Scientist: The target is a DRBM domain-containing protein from Fomitopsidaceae, possibly just one domain of it: MANEGTSALNNYLQSTEKANLLSWDESTSGPRHEPTWTCICKIDGNEYGRGTGPTKQLARNAAASVALERLMQVAAASQSEIAAGDDNDVPGE

The starting nanobody, numbered sequentially, is: EVQLVESGGGLVQPGGSLRLSCAASDYTLSNRNVGWYRQAPGKGREFVAAILYGDNTAYADSVKGRFTISRDNSKNTVYLQMNSLRAEDTAVYYCAALSGGRNGYAYWGQGTQVTVSS

The predicted pose of the binder on its target:
């Protein structure tokens, strides 16, 4: 659970040839002995997810999960469909 | 011809369970990004769960802890186990195989209706 977010995001980005676009901004807040980490997952410089946690890794995983959900939602909204079956319905090209 | 066929939908009471299947022909689902999406009447299609390259999983927050996606490569099939179903889970559920590469595309199934009703 804690590690699935960043691993899943990395695997998706690798499979879409976008792994090199991933970057992170990380910061802490709150008491020094109990800091809250904030991590921002950026893809091509744009914020895709933001998460917090008591450790850097937990914050990264939260941010990655948000980013991946957003990427999955975008994939559904803007996909071109490759229809199975007959291609002869494009005669004018 | 690539075909994805969803099955396992139906009418179920709140708190019940269903298992959806997505079987592929002429397309190997192993090591592919495969997602379940759903669309309720009057709403856009929303992400539910995915099993990804490397077999990591991802879930929408609204279904975490209740739904589980899995893959059986010997049957070229992806499953969505849906537990603790709620009225807001009522939708047509679609399976999508997301191709790799920079300009990705999806193969979509026809959908299977899930209705959660008292």
């Amino acid at each position: 659970m804690a590690n699935e977010g960043t691993s899943a995001l990395n695997n998706y980005l690798q499979s879409t040839e976008k792994a090199n676009l991933l970057s992170w901004d990380e910061s802490t807040s709150g008491p020094r002995h109990e800091p809250t980490w904030t991590c921002i997952c950026k893809i091509d410089g744009n914020e895709y997810g933001r998460g917090t946690g008591p450790t850097k890794q937990l914050a990264r995983n939260a941010a990655a999960s948000v980013a991946l959900e957003r990427l999955m939602q975008v994939a559904a909204a803007s996909q071109s469909e490759i229809a199975a079956g007959d291609d002869n319905d494009v005669p004018g090209e | 011809e690539v075909q994805l066929v969803e099955s396992g939908g139906g009418l179920v009471q709140p708190g019940g369970s269903l298992r959806l299947s997505c079987a592929a022909s002429d397309y190997t689902l192993s090591n592919r990004n495969v997602g379940w999406y759903r669309q309720a009447p009057g709403k856009g299609r929303e992400f539910v769960a995915a099993i990804l390259y490397g077999d990591n999983t991802a879930y929408a927050d609204s279904v975490k802890g209740r739904f589980t996606i899995s893959r059986d490569n010997s049957k070229n099939t992806v499953y969505l186990q849906m537990n603790s179903l709620r009225a807001e889970d009522t939708a047509v559920y679609y399976c999508a195989a997301l191709s790799g590469g920079r300009n990705g595309y999806a193969y979509w199934g026809q959908g299977t209706q899930v209705t959660v009703s008292s």

Colleague: Every structure and binding outcome here comes from a computed prediction, not a measurement.

Scientist: The first round makes Gly100→Leu and Arg102→Tyr in the nanobody's CDR3. Gly100 grazes the target's Ser15, and Arg102 forms a salt bridge with its Glu17. Would this variant outcompete the parent, the best design so far?

Colleague: No, it is predicted to lose. Leu100 packs against Ser15, but Tyr102 only brushes the target's Lys18. Losing the charge pair may outweigh the added packing.

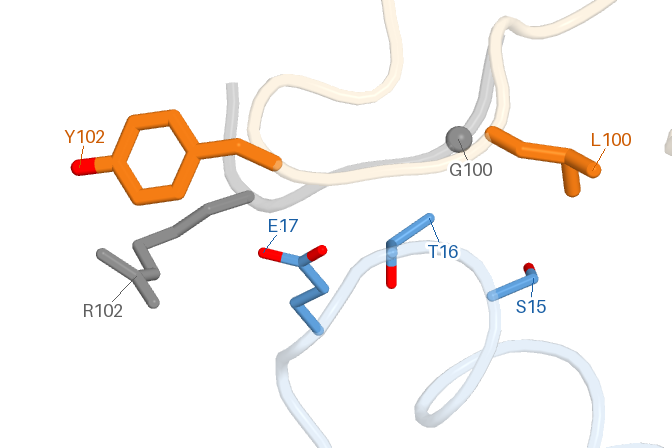
Gly100→Leu and Arg102→Tyr near target Ser15, Thr16 and Glu17, with old side chains gray, new ones orange and target residues blue. Throughout, dashed lines are the polar contacts of just the one model drawn; the text counts only contacts that most of the models share.

Scientist: Next come Tyr53→Arg in CDR2 and Gly101→Tyr in CDR3. Tyr53 rests on target Ser15 and hydrogen-bonds through its backbone to target Asn11, while Gly101 bonds backbone to backbone with Ser15. Would this variant be preferred?

Colleague: No, neither is predicted to bind better. Arg53 keeps both contacts, and a backbone bond needs no particular side chain. Tyr101 only skims Ser15 and Glu17, and binder Leu52 leaves target Leu68, apparently at little cost.

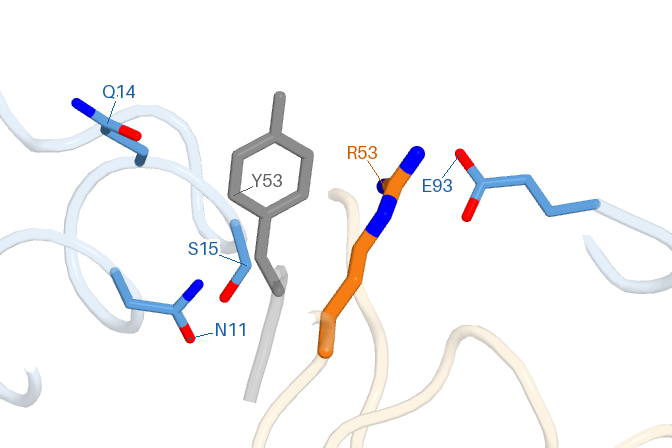
Tyr53→Arg beside target Asn11, Gln14 and Ser15.

Scientist: What about Gly104→Asp and Tyr105→Leu in CDR3? Gly104 grazes target Gln79, while Tyr105 makes a backbone hydrogen bond to it and packs against target Ile82. Weaker or stronger?

Colleague: Probably neither, as they are modelled as roughly equal. Asp104 brushes Lys18 and Leu105 has no lasting contact, so the tyrosine's contacts seem dispensable.

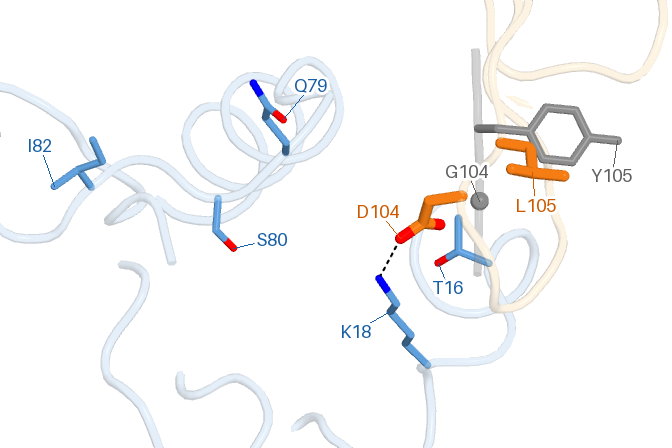
Gly104→Asp and Tyr105→Leu near target Lys18, Gln79 and Ile82.

Scientist: Tyr53→Gln and Gly101→Asn revisit the positions touching Asn11 and Ser15. Any binding penalty?

Colleague: None is predicted, and no bonus either. The pose shifts, but Gln53 preserves the tyrosine's contacts, while Asn101 only grazes the target's Ser15 and Thr16. Both positions appear tolerant.

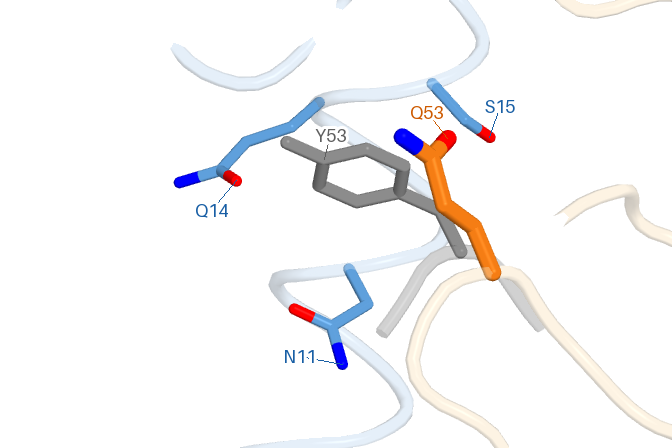
Tyr53→Gln beside target Asn11, Gln14 and Ser15.

Scientist: Ala50→Ile enlarges a CDR2 residue that scarcely reaches target Met72. Claim: variant and parent bind about equally. True or false?

Colleague: False, the variant is predicted to bind worse. Ile50 packs against Met72 and Leu52 gains Asn11, but Leu52 loses Leu68. Binder Asn33 also leaves target Tyr12, and binder Asn56 loses its hydrogen bond to Asn11. The branched side chain may crowd its neighbours out of place.

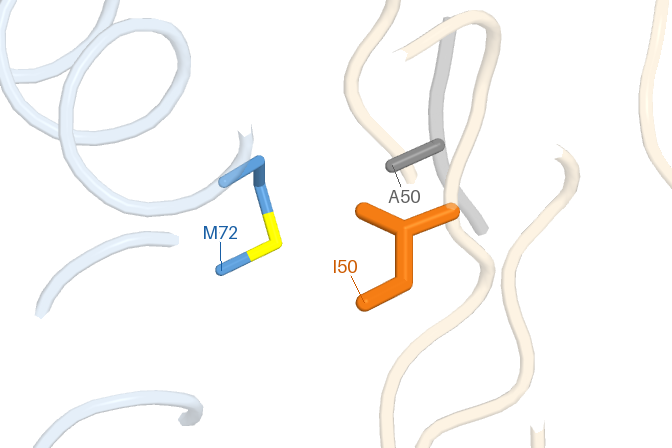
Ala50→Ile beside target Met72.

Scientist: Now Leu52→Ser and Tyr105→Asp. Leu52, in CDR2, packs against the target's helical Ala8, Tyr12 and Leu68, and Tyr105 touches Gln79 and Ile82. Does this bring stronger binding?

Colleague: No, predicted binding weakens sharply, and no reliable pose emerges. A small polar serine would cover that hydrophobic patch poorly, though this round alone cannot separate the mutations.

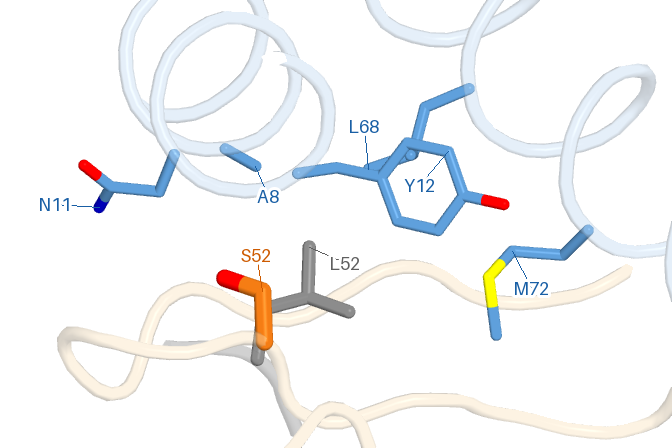
Leu52→Ser with target Ala8, Tyr12 and Leu68.

Scientist: Take Tyr105→Asp alone, replacing the residue on Gln79 and Ile82. Would it outcompete the parent?

Colleague: Plausibly not, as they look evenly matched in the prediction. Asp105 holds no steady contact, yet little changes. That points to Leu52→Ser as the main cause of the previous loss.

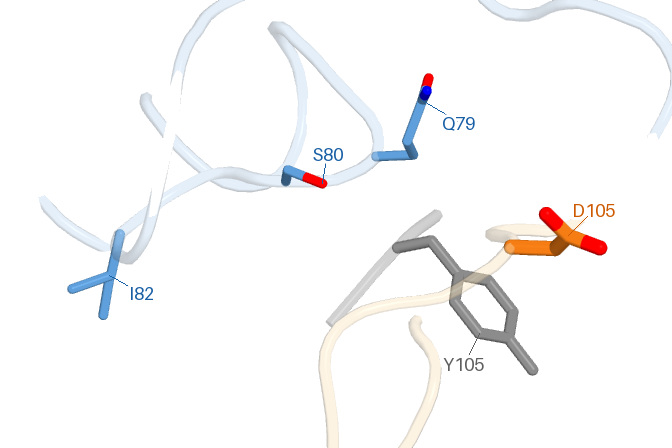
Tyr105→Asp near target Gln79, Ser80 and Ile82.

Scientist: Consider Leu52→Ile, Tyr53→Pro and Leu98→Ala. Leu52 covers the Tyr12 patch, Tyr53 touches Asn11 and Ser15, and Leu98 in CDR3 packs against Met72. Would this variant be preferred?

Colleague: No, the parent is predicted to bind far better, and the variant has no dependable pose. Isoleucine branches nearer the backbone, proline constrains the loop and removes a backbone hydrogen-bond donor, and alanine has less reach. Any of these could contribute.

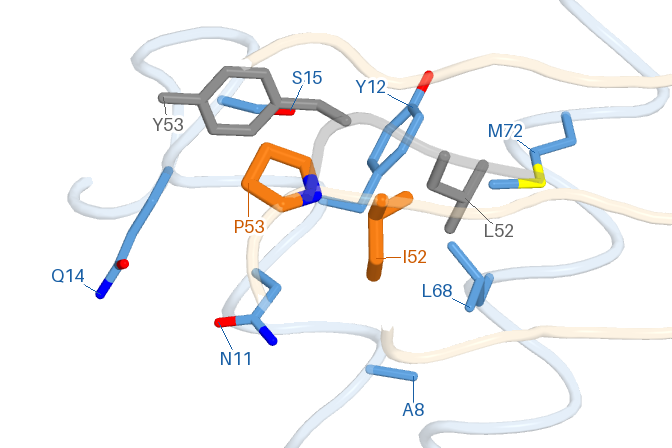
Leu52→Ile and Tyr53→Pro with target Ala8, Asn11, Tyr12, Ser15 and Leu68.

Scientist: Arg102→Tyr by itself replaces the salt-bridge partner of Glu17. Weaker or stronger?

Colleague: Weaker, by the prediction. The pose moves and Tyr102 finds no steady partner. This mutation could account for the first round's loss, probably because a neutral ring cannot replace a positive charge beside glutamate.

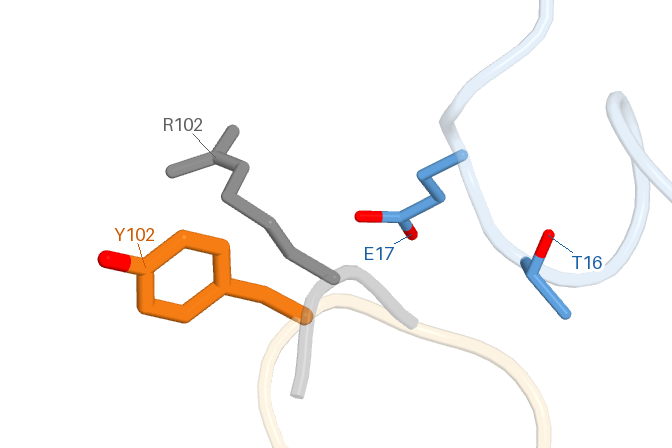
Arg102→Tyr near target Thr16 and Glu17.

Scientist: Next are Tyr53→Lys, Tyr59→Arg and Leu98→Ile. Tyr53 touches Asn11 and Ser15, Tyr59 in CDR2 grazes target Glu69, and Leu98 lies on Met72. Any penalty?

Colleague: The models show none, and no gain. Lys53 keeps the backbone bond but not the Ser15 packing, and Arg59 still only grazes Glu69. Ile98 loosens from Met72, and Leu52 leaves Leu68. Placing opposite charges nearby evidently doesn't guarantee a salt bridge.

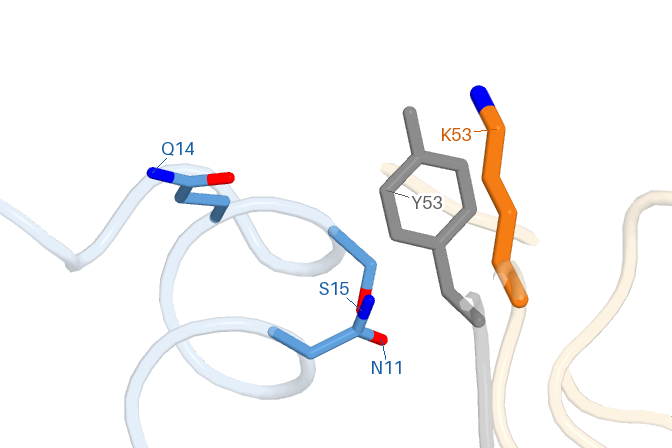
Tyr53→Lys beside target Asn11, Gln14 and Ser15.

Scientist: Leu52→Phe and Thr57→Tyr put rings into CDR2, where Leu52 covers Ala8, Tyr12 and Leu68, and Thr57 brushes Ala8. Claim: variant and parent bind about equally.

Colleague: False, predicted binding is worse. Phe52 packs against Tyr12, Leu68 and Met72, and Tyr57 reaches target Ala2. But the pose shifts, Asn33 leaves Tyr12, and Asn56 loses its bond to Asn11. The added bulk may disturb the fit, though neither ring is tested alone.

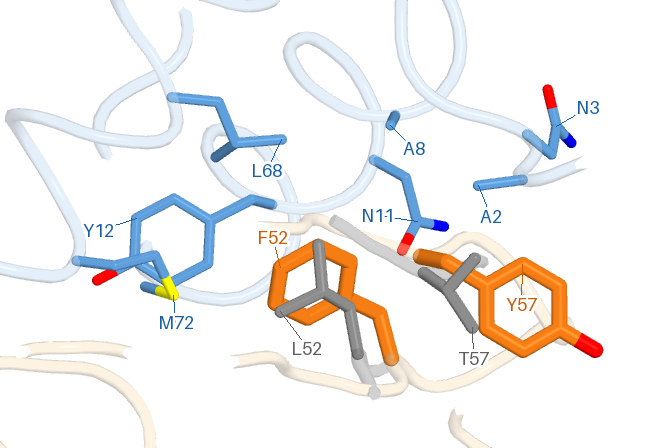
Leu52→Phe and Thr57→Tyr near target Ala2, Ala8, Tyr12, Leu68 and Met72.

Scientist: What of Leu52→Asn, Leu98→Lys and Gly100→Tyr? The leucines sit on the Tyr12 patch and Met72, and Gly100 skims Ser15. Does stronger binding result?

Colleague: No, predicted binding falls steeply, with no trustworthy pose. Polar or charged groups probably suit those hydrophobic surfaces poorly, but the three mutations can't be disentangled.

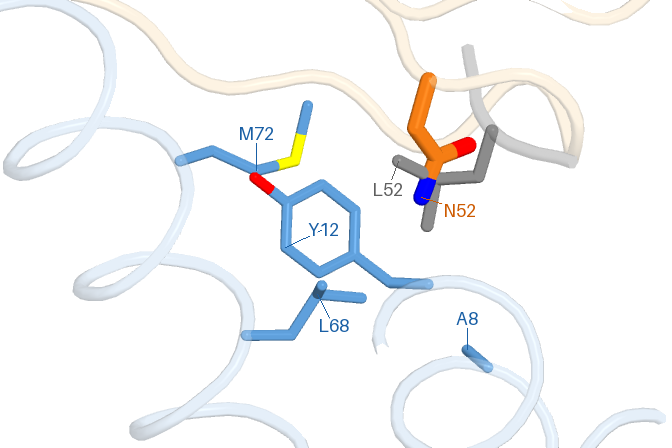
Leu52→Asn with target Ala8, Tyr12, Leu68 and Met72.

Scientist: Now Ala58→Phe and Gly101→Arg. Ala58 in CDR2 packs against Leu68, and Gly101 has its backbone bond to Ser15. Would this variant outcompete the parent?

Colleague: Yes, it is predicted to, and it becomes the parent. Phe58 spreads over the target's Ser65, Leu68, Glu69 and Met72, while Arg101 brushes Ser15, Thr16 and Glu17. The pose shifts, so binder Phe47 leaves Glu69, Leu52 leaves Leu68, and Asn56 loses its Asn11 bond. The ring's broad coverage of the helix is a plausible explanation, but it isn't isolated.

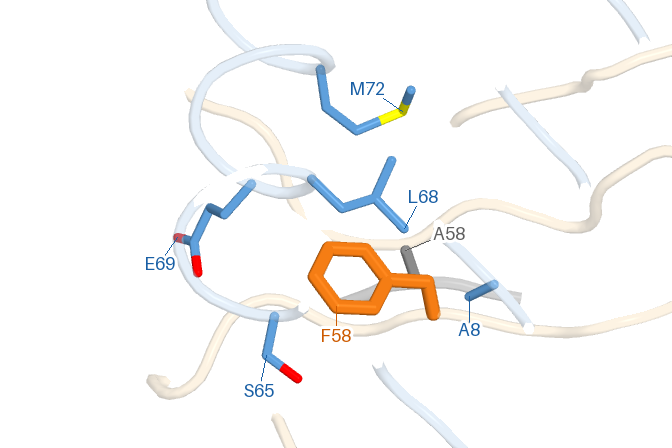
Ala58→Phe against target Ser65, Leu68, Glu69 and Met72.

Scientist: On that parent come Asn33→Leu, Tyr53→His and Tyr105→Leu. Asn33 in CDR1 packs against Tyr12 and hydrogen-bonds to Ser15. Tyr53 bonds to Asn11, and Tyr105 now just grazes the target's Gln79 and Asp86. Would this variant be preferred?

Colleague: Yes, it is expected to bind better, and all three carry forward. Leu33 stays on Tyr12 without the hydrogen bond, His53 keeps the backbone bond, and Leu105 packs against target Ala75. As the pose moves, Leu52 trades Tyr12 for Asn11, Phe58 leaves Met72, and binder Asp61 gains a backbone bond to Glu69. The leucines may suit their nonpolar partners, though no mutation can take the credit alone.

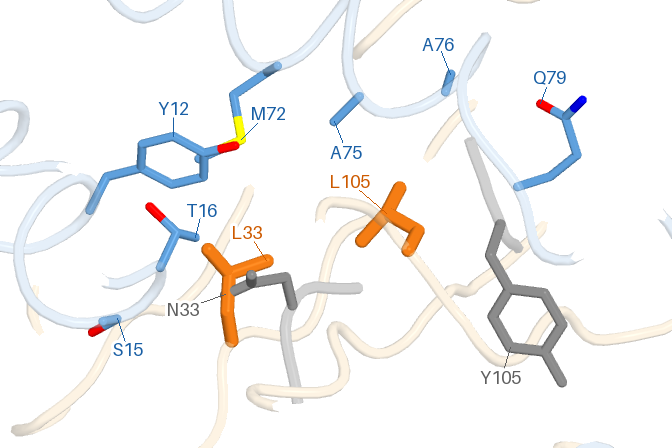
Asn33→Leu and Tyr105→Leu near target Tyr12, Ser15, Ala75 and Gln79.

Scientist: Gly104→Val changes a residue that now has no steady target contact. Weaker or stronger?

Colleague: Stronger, the prediction says, so this is the new parent. Val104 only skims Gln79, but the pose shifts. Binder Arg32 forms a salt bridge with target Asp89, and Arg102 packs and pairs with target Asp87. Replacing flexible glycine may shape CDR3 to meet that acidic loop.

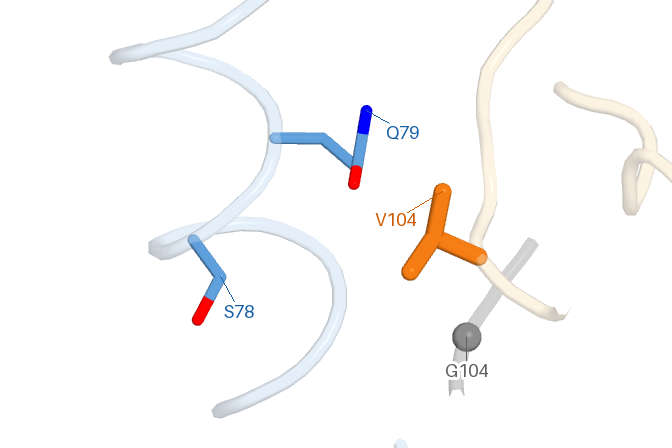
Gly104→Val near target Ser78 and Gln79.

Scientist: Then Asn31→Gly, Asn103→Gly and Val104→Asp. Asn31 in CDR1 has no lasting contact, Asn103 in CDR3 packs against Thr16 and Glu17, and Val104 skims Gln79. Any penalty?

Colleague: Yes, a predicted penalty, so the parent stays. Gly31 still has no partner, Gly103 only brushes Tyr12, Thr16 and Ala75, and Asp104 skims Gln79. The pose moves, both salt bridges to the acidic loop vanish, and Leu98 loses the contact it has with Ser15 in the parent. Extra flexibility or negative charge could be responsible, although Asp104 was tolerated earlier in a different background.

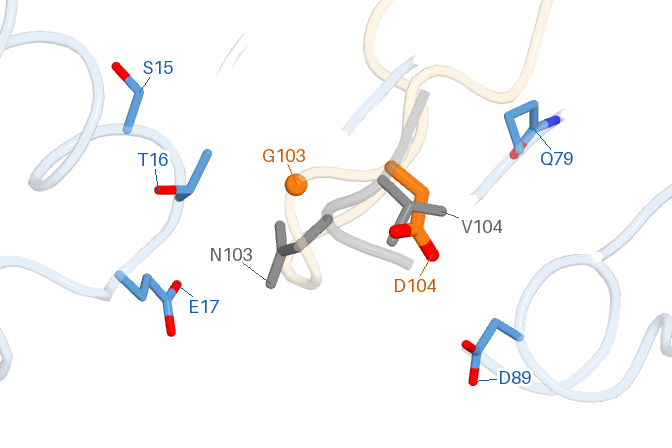
Asn103→Gly and Val104→Asp near target Thr16, Glu17, Gln79 and Asp89.

Scientist: Which design is best overall?

Colleague: The one carrying Asn33→Leu, Tyr53→His, Ala58→Phe, Gly101→Arg, Gly104→Val and Tyr105→Leu. It is predicted to bind far better than the start, with a confidently modelled interface: EVQLVESGGGLVQPGGSLRLSCAASDYTLSNRLVGWYRQAPGKGREFVAAILHGDNTFYADSVKGRFTISRDNSKNTVYLQMNSLRAEDTAVYYCAALSGRRNVLAYWGQGTQVTVSS

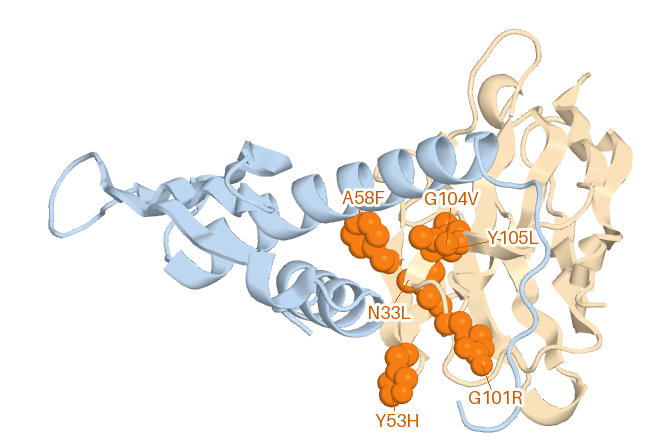
The final complex, with the target pale blue, the binder pale orange and the side chains that differ from the start as orange spheres.

Scientist: So what does this target want from a binder?

Colleague: The predictions favor hydrophobic coverage of its helices: binder Leu33 on Tyr12, Leu52 on Ala8 and Asn11, Phe58 across Ala8, Ser65, Leu68 and Glu69, and Leu105 on Ala75. The binder's framework residues Tyr37, Arg45, Phe47 and Trp108 engage target Met72, Gln73 and Ala76 in both the starting and final designs, though none is varied.

They also favor arginines at binder positions 32 and 102, facing the acidic loop, with valine at 104 apparently helping to position them. Position 53 bonds through its backbone and accepts varied side chains.

Avoid extra bulk at 50, losing the charge at 102, and replacing Leu52, since every variant that does so is predicted to bind worse, though always with other mutations present. Be wary too of combining added glycines with an acidic residue in the final CDR3.